# Design review: a minibinder against Mini-ribonuclease 3-like protein

The binder covered a loop and the beginning of the following helix on Mini-ribonuclease 3-like protein from Fusobacteriaceae. This surface combined exposed hydrophobic side chains, basic residues and backbone groups available for hydrogen bonding.

Target sequence: MVNIDLKDAGGLPLAYLGDAVWELTVREYFVEKGYKINTMNKKVKKLVNAKAQSVIFKSILEDLDEDYKAVARRAKNSNIKSFPRSCSIMEYREATAFEALIAAFYINGETCRIKKILENHISEGEK

Starting binder, 85 residues: NDDDDDGDDEEEDERRYERYINLFDEAMDLLDELGEDDDEYEIFMAILERIDDNFQKMSYRTLNNLLDRLIKDIRAYLKKRKAAQ

Here is the predicted structure of the unmutated complex.
Amino acid sequence: MVNIDLKDAGGLPLAYLGDAVWELTVREYFVEKGYKINTMNKKVKKLVNAKAQSVIFKSILEDLDEDYKAVARRAKNSNIKSFPRSCSIMEYREATAFEALIAAFYINGETCRIKKILENHISEGEK
Amino acid sequence: NDDDDDGDDEEEDERRYERYINLFDEAMDLLDELGEDDDEYEIFMAILERIDDNFQKMSYRTLNNLLDRLIKDIRAYLKKRKAAQ
Repeated sequence: MVNIDLKDAGGLPLAYLGDAVWELTVREYFVEKGYKINTMNKKVKKLVNAKAQSVIFKSILEDLDEDYKAVARRAKNSNIKSFPRSCSIMEYREATAFEALIAAFYINGETCRIKKILENHISEGEK
Repeated sequence: NDDDDDGDDEEEDERRYERYINLFDEAMDLLDELGEDDDEYEIFMAILERIDDNFQKMSYRTLNNLLDRLIKDIRAYLKKRKAAQ
């Protein structure tokens, strides 16, 4: 179990952890669905990228309690020296905030919440 | 800012890119200082979002000019707000 005080944790270290947690969650979801490997890889890549994470971040932000909003804000406001030109600065910052939130949920043992965020996003895209 | 467009080199392009990042951060910091509760927050944020949404369609020279104007407008508003306290 990771033992980190979320009030003291830096936004970029949390995002670093959350990147792995989110990809794990997404991969588990699609492995359970039984897709062929090439199809599964395409579906995972559609959810493990800055643009997708920015969209999901905006969809969950207003429902967060203030402690999680503070985690997101710290990560979003982290100093950056560059950003990939395939996305905007705001998309990149929002994706970073999303990953920090995923790490925070994971550290607090709220893995079911992470899965529900994924499931809700997938069901919205099917409409 | 340059009279001679043939002279833009890798260093000048890098300086404009770095300035874009810095100006964007400054605008975000000013909006954080303004506060989401201020009546003008949504107006200034919408301008920044429009710049962000369209950044691939504009040169960094144009983007930086737009950010400079936005920053000046936010700072002027904040100065007026402080004077009204």

All structures and binding effects described here were predicted by a model, not measured in an experiment.

Initially, binder Y17, Y20, I21 and F55 gathered around target F83, while binder F24 lay against target I89 and M90. Each mutant was made from the current lead and compared with it. Mutations always refer to binder residues.

## The target loop and its neighbouring helices

The first mutant was Y17→R + E49→Y. In helix 1, Y17 had contacted target S82 and F83 and hydrogen-bonded to the F83 backbone; in helix 2, E49 had rested on target M90. The modelled interaction became much stronger, and this mutant became the current lead. R17 kept the backbone bond and lay against target F83 and R85, despite sharing the latter's charge. Y49 contacted target M90 and E94 and hydrogen-bonded to K76 and E94. Replacing an acid near E94 with a hydrogen-bonding ring plausibly helped, although the gain belonged to the pair.

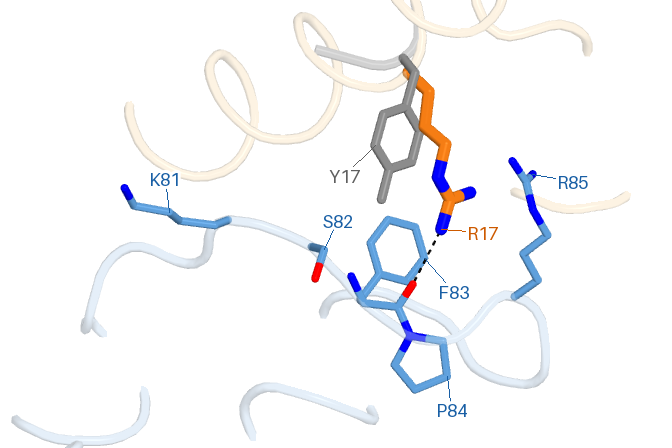
Y17→R beside target K81 through R85, with the old side chain in gray, the new one in orange and target residues in blue. In every panel, a dashed line is a polar contact in that particular model; some don't hold up in repeat predictions, and the text doesn't count them.

I43→A shortened a helix 2 residue that had no steady contact with the target. It was expected to enhance affinity and was carried forward. A43 made no lasting contact either, but binder D29 gained a hydrogen bond to target N79. Any benefit was presumably indirect.

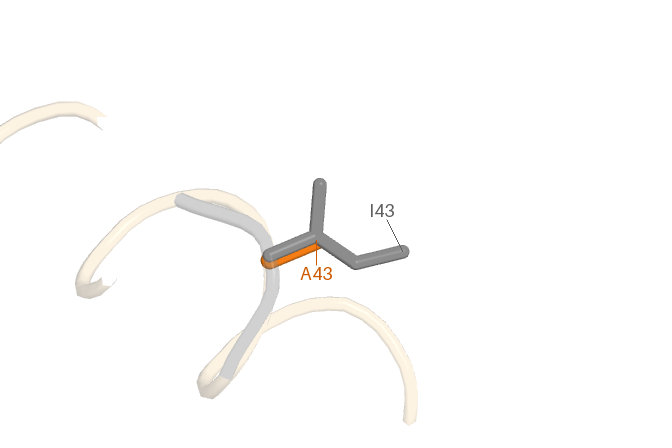
I43→A, with no target residue near enough to show.

I21→V trimmed a helix 1 side chain that sat against target I80, K81 and F83. Predicted affinity was essentially unchanged, and the lead kept I21. Valine reached the same residues, suggesting that a slightly smaller branched hydrophobe sufficed.

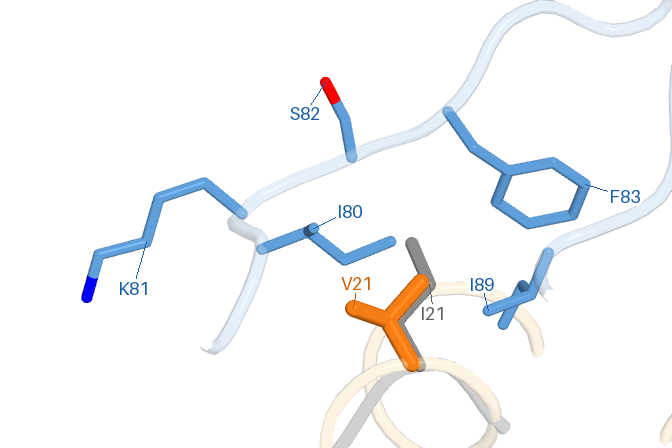
I21→V among target I80, K81, S82, F83 and I89.

Y60→Q replaced a helix 3 tyrosine that by then only grazed target R85. The modelled interaction weakened sharply, and the mutant was dropped. Q60 had no steady target contact, binder E14 lost a salt bridge to target R85, and binder D25 lost its hold on target N79 and I80. The ring may have helped position the binder, since its own slight contact hardly explained the loss.

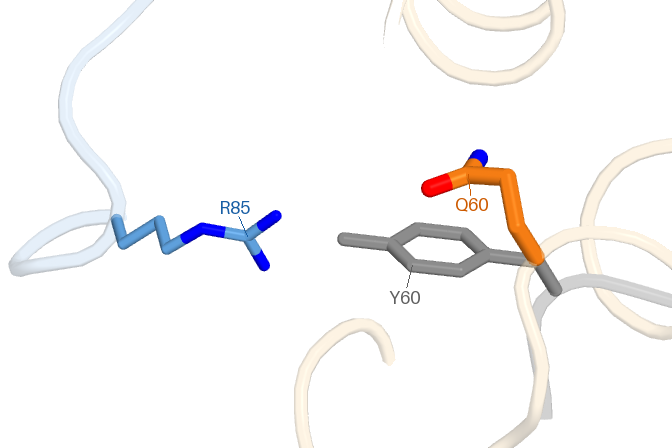
Y60→Q near target R85.

## Helix 1 along the target loop

D25→N removed the charge from a residue that contacted target N79, hydrogen-bonded to the I80 backbone and formed a salt bridge with R93. This mutation was expected to enhance affinity, and it joined the lead. N25 kept the same partners, with a hydrogen bond to R93 replacing the salt bridge. An amide can both donate and accept hydrogen bonds and is easier to bury than a carboxylate, which may have suited a site so close to the target backbone.

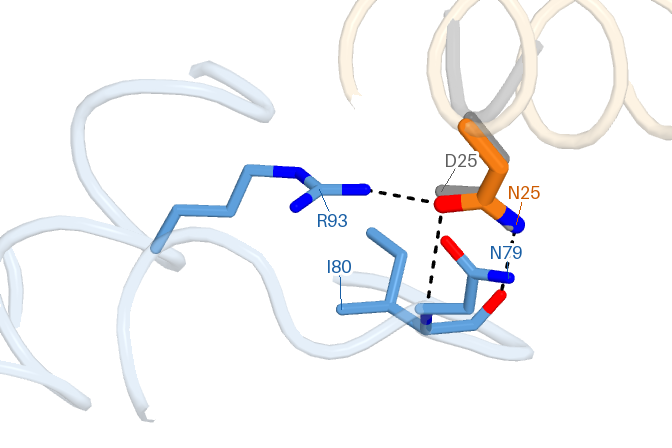
D25→N with target N79, I80 and R93.

N25→V + E36→D altered that amide along with a binder loop glutamate that lay against target R73 in a salt bridge. The modelled interaction got much weaker, so neither mutation was kept. V25 only brushed target I80, D36 had no steady partner, and binder R17, Y20 and I21 lost contacts with the target loop. Valine's lack of polar side-chain atoms and aspartate's shorter reach could each have contributed.

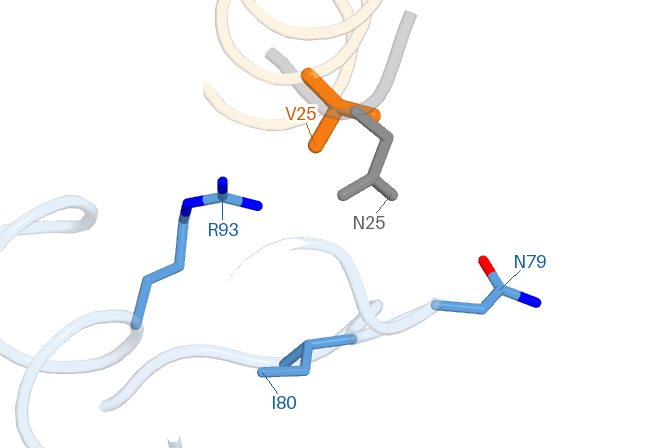
N25→V with target N79, I80 and R93.

R17→N shortened the residue that lay along target F83 and bonded to its backbone. It was expected to reduce affinity, and R17 stayed. N17 made only glancing contact with target F83 and R85, and new links from binder D13 and Q56 to R85 did not compensate. The position probably needed length, which both tyrosine and arginine had supplied.

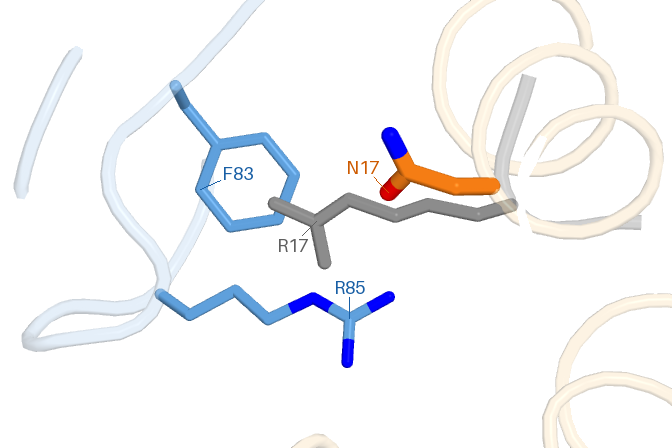
R17→N beside target F83 and R85.

## Around target S88, I89 and M90

D52→S changed a helix 2 residue that touched target M90 and hydrogen-bonded to S88 and the backbone of I89 and M90. The modelled interaction held about level, and the lead retained D52. Serine preserved the bonds to S88 and the M90 backbone. Backbone NH groups are exposed at the start of a helix, and either small polar residue apparently could cap this one.

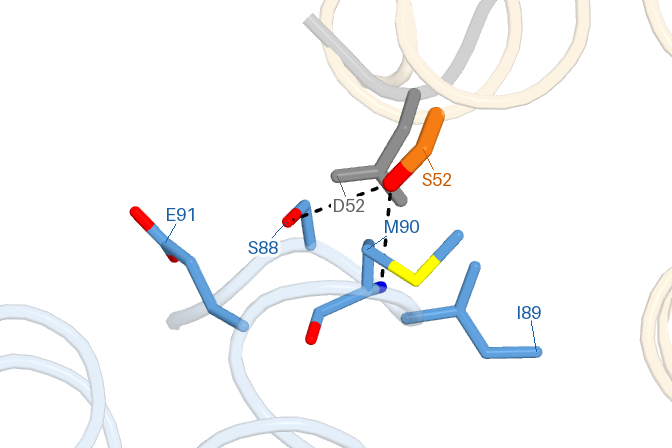
D52→S at target S88, I89, M90 and E91.

F24→M + Y49→L replaced aromatic rings on helices 1 and 2. F24 had covered target I89 and M90, while Y49 had engaged target K76, M90 and E94. The pair was expected to reduce affinity greatly and was discarded. M24 kept the same neighbours, whereas L49 retained only M90. The missing tyrosine hydrogen bonds were a likely factor, but a poorer fit of methionine could not be excluded.

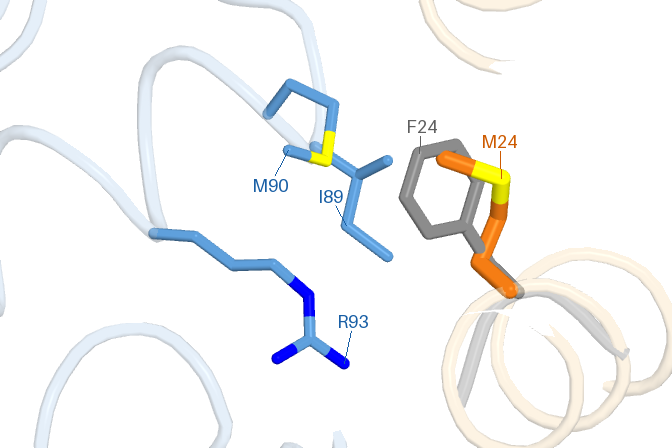
F24→M near target I89, M90 and R93.

D52→L put a hydrophobe in place of the aspartate bonded to target S88 and the adjoining backbone. Predicted affinity fell steeply, and the lead stood. The model could not place the binder reliably, so no new contacts could be read. Leucine cannot cap a helix with its side chain, and it may also have crowded the site.

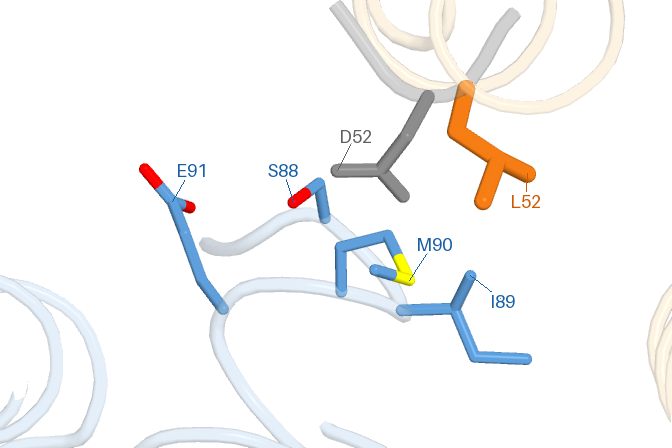
D52→L with target S88, I89, M90 and E91.

M28→W enlarged a helix 1 residue nestled among target K76, M90 and R93. The modelled interaction became far weaker, and methionine was retained. W28 kept those neighbours and added a hydrogen bond to target N77, but binder N25 and D29 lost contact with target N79, and binder E36 no longer lay against target R73. The rigid indole probably displaced surrounding contacts that flexible methionine had allowed.

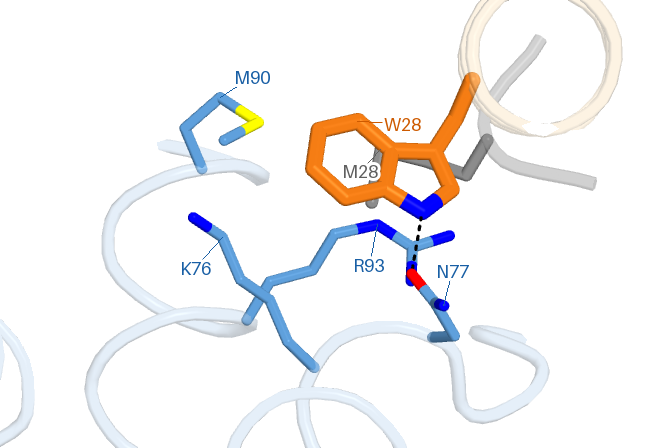
M28→W among target K76, N77, M90 and R93.

Y20→L exchanged the helix 1 ring that spanned target F83 and I89 for an aliphatic side chain. A large reduction in affinity was expected, and the mutation was left out. L20 no longer reached F83 and only skimmed I89, suggesting that bridging these hydrophobes took the size and flat face of a ring.

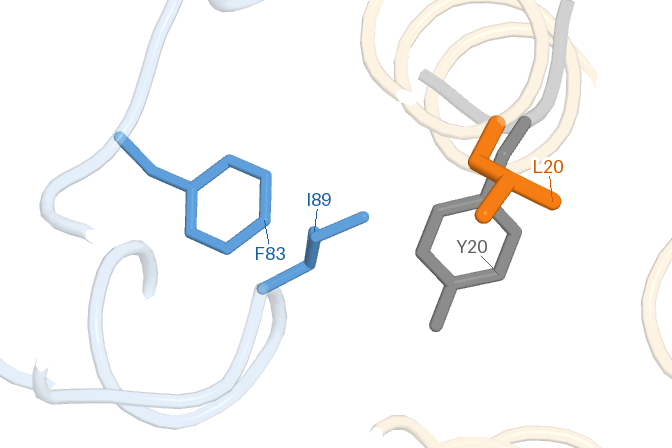
Y20→L beside target F83 and I89.

## The facing sides of helices 1 and 2

L48→A + Y49→D changed adjacent helix 2 residues that both touched target M90, with Y49 also bonding to target K76 and E94. The modelled interaction weakened greatly, leaving the lead as it was. A48 lost steady contact, D49 scarcely reached M90, and the salt bridge from binder E36 to target R73 disappeared. Uncovering M90 and placing an acid near E94 were both plausible costs, which this mutant could not separate.

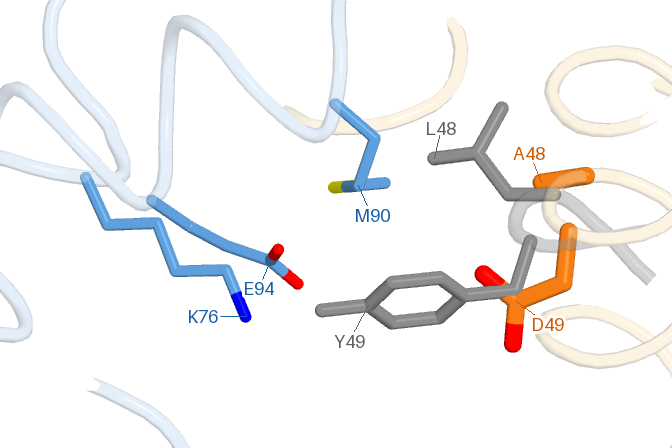
L48→A + Y49→D near target K76, M90 and E94.

N25→Y introduced a ring where the amide had engaged target N79, I80 and R93. It was expected to reduce affinity substantially and was not adopted. Y25 kept the N79 contact and I80 backbone bond and reached target I89, but no longer bonded to R93. Binder R17 and Y20 also stopped resting on target F83, and binder I21 left target I80. The extra bulk likely disturbed the fit of helix 1 against the loop.

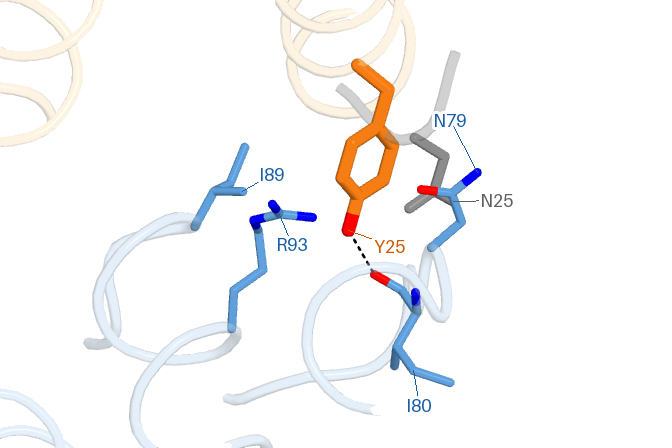
N25→Y with target N79, I80, I89 and R93.

Y49→K changed only the tyrosine that contacted target M90 and bonded to K76 and E94. The modelled interaction got weaker, and Y49 remained. Lysine found no steady partner, even with acidic E94 nearby. Taken with the other variants here, this suggested that a ring carrying a hydroxyl served better than either charge.

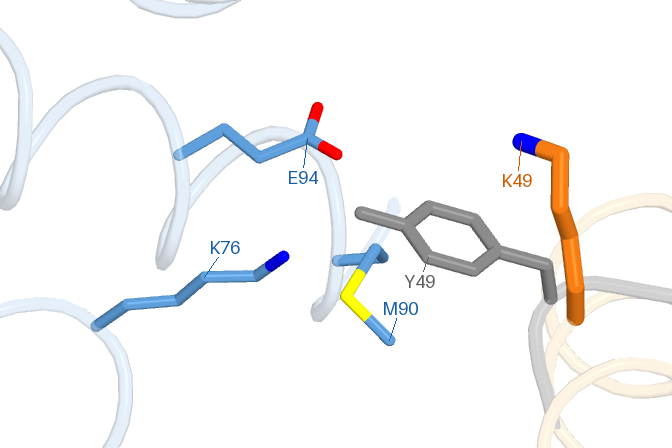
Y49→K near target K76, M90 and E94.

M45→L + D52→V altered a helix 2 methionine at the fringe of target M90 and the aspartate capping the target helix. The combination was expected to reduce affinity severely and was set aside. L45 remained peripheral, while V52 touched target I89 but made none of the former hydrogen bonds. Loss of the cap was the likelier cause, given D52→L, although M45→L was never tried alone.

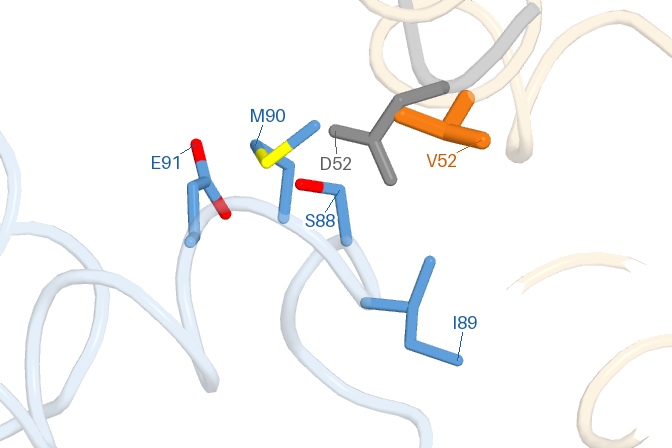
D52→V at target S88, I89, M90 and E91.

Q56→H replaced a helix 2 residue in marginal contact with target R85. Predicted affinity stayed about the same, and Q56 was kept. H56 made no steady contact, so this position probably contributed little.

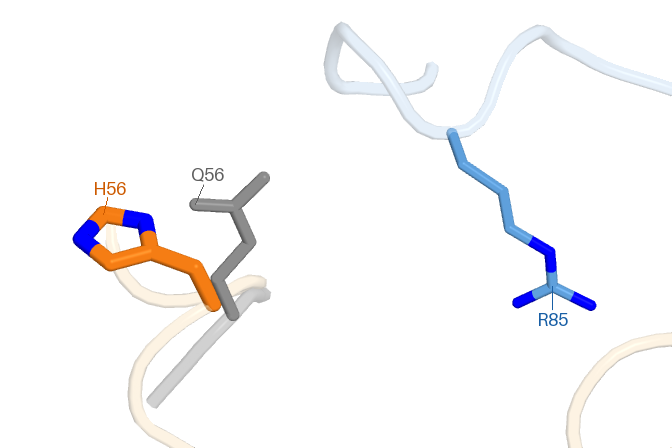
Q56→H near target R85.

## The whole interface

The best design carried Y17→R + D25→N + I43→A + E49→Y. Its interface was predicted with confidence, and its modelled interaction was much stronger than that of the starting binder.

Final sequence: NDDDDDGDDEEEDERRRERYINLFNEAMDLLDELGEDDDEYEAFMAILYRIDDNFQKMSYRTLNNLLDRLIKDIRAYLKKRKAAQ

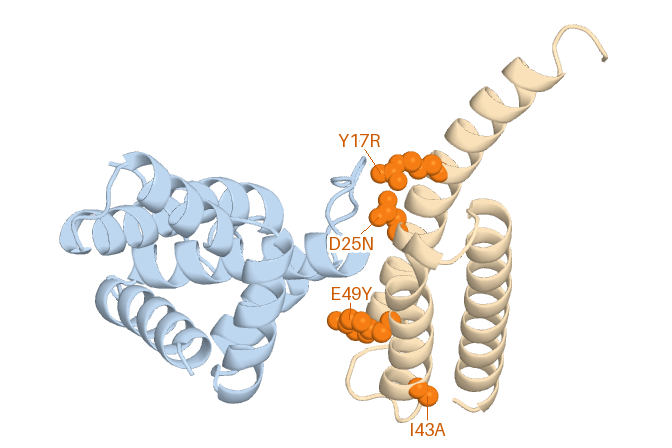
The final complex, with the target in pale blue, the binder in pale orange and side chains that differ from the start as orange spheres.

The predictions favored a binder that covered target F83, I89 and M90 with aromatic and aliphatic side chains, supplied here by binder Y20, I21, F24, M28, L48 and F55. Single mutations supported a ring at binder position 20, a flexible hydrophobe at 28 and either isoleucine or valine at 21. Around that core, the model preferred a long side chain at 17 reaching the target F83 backbone, a compact amide at 25, tyrosine at 49 bonding to target K76 and E94, and a small hydrogen-bond acceptor, aspartate or serine, at 52. Alanine at 43 and tyrosine at 60 were also favored, despite little or no direct contact.

The predictions argued against bulky rings at binder positions 25 and 28, shorter side chains at 17 and 20, a charge at 49, and hydrophobes at 52, where the target's exposed backbone appeared to need a polar partner.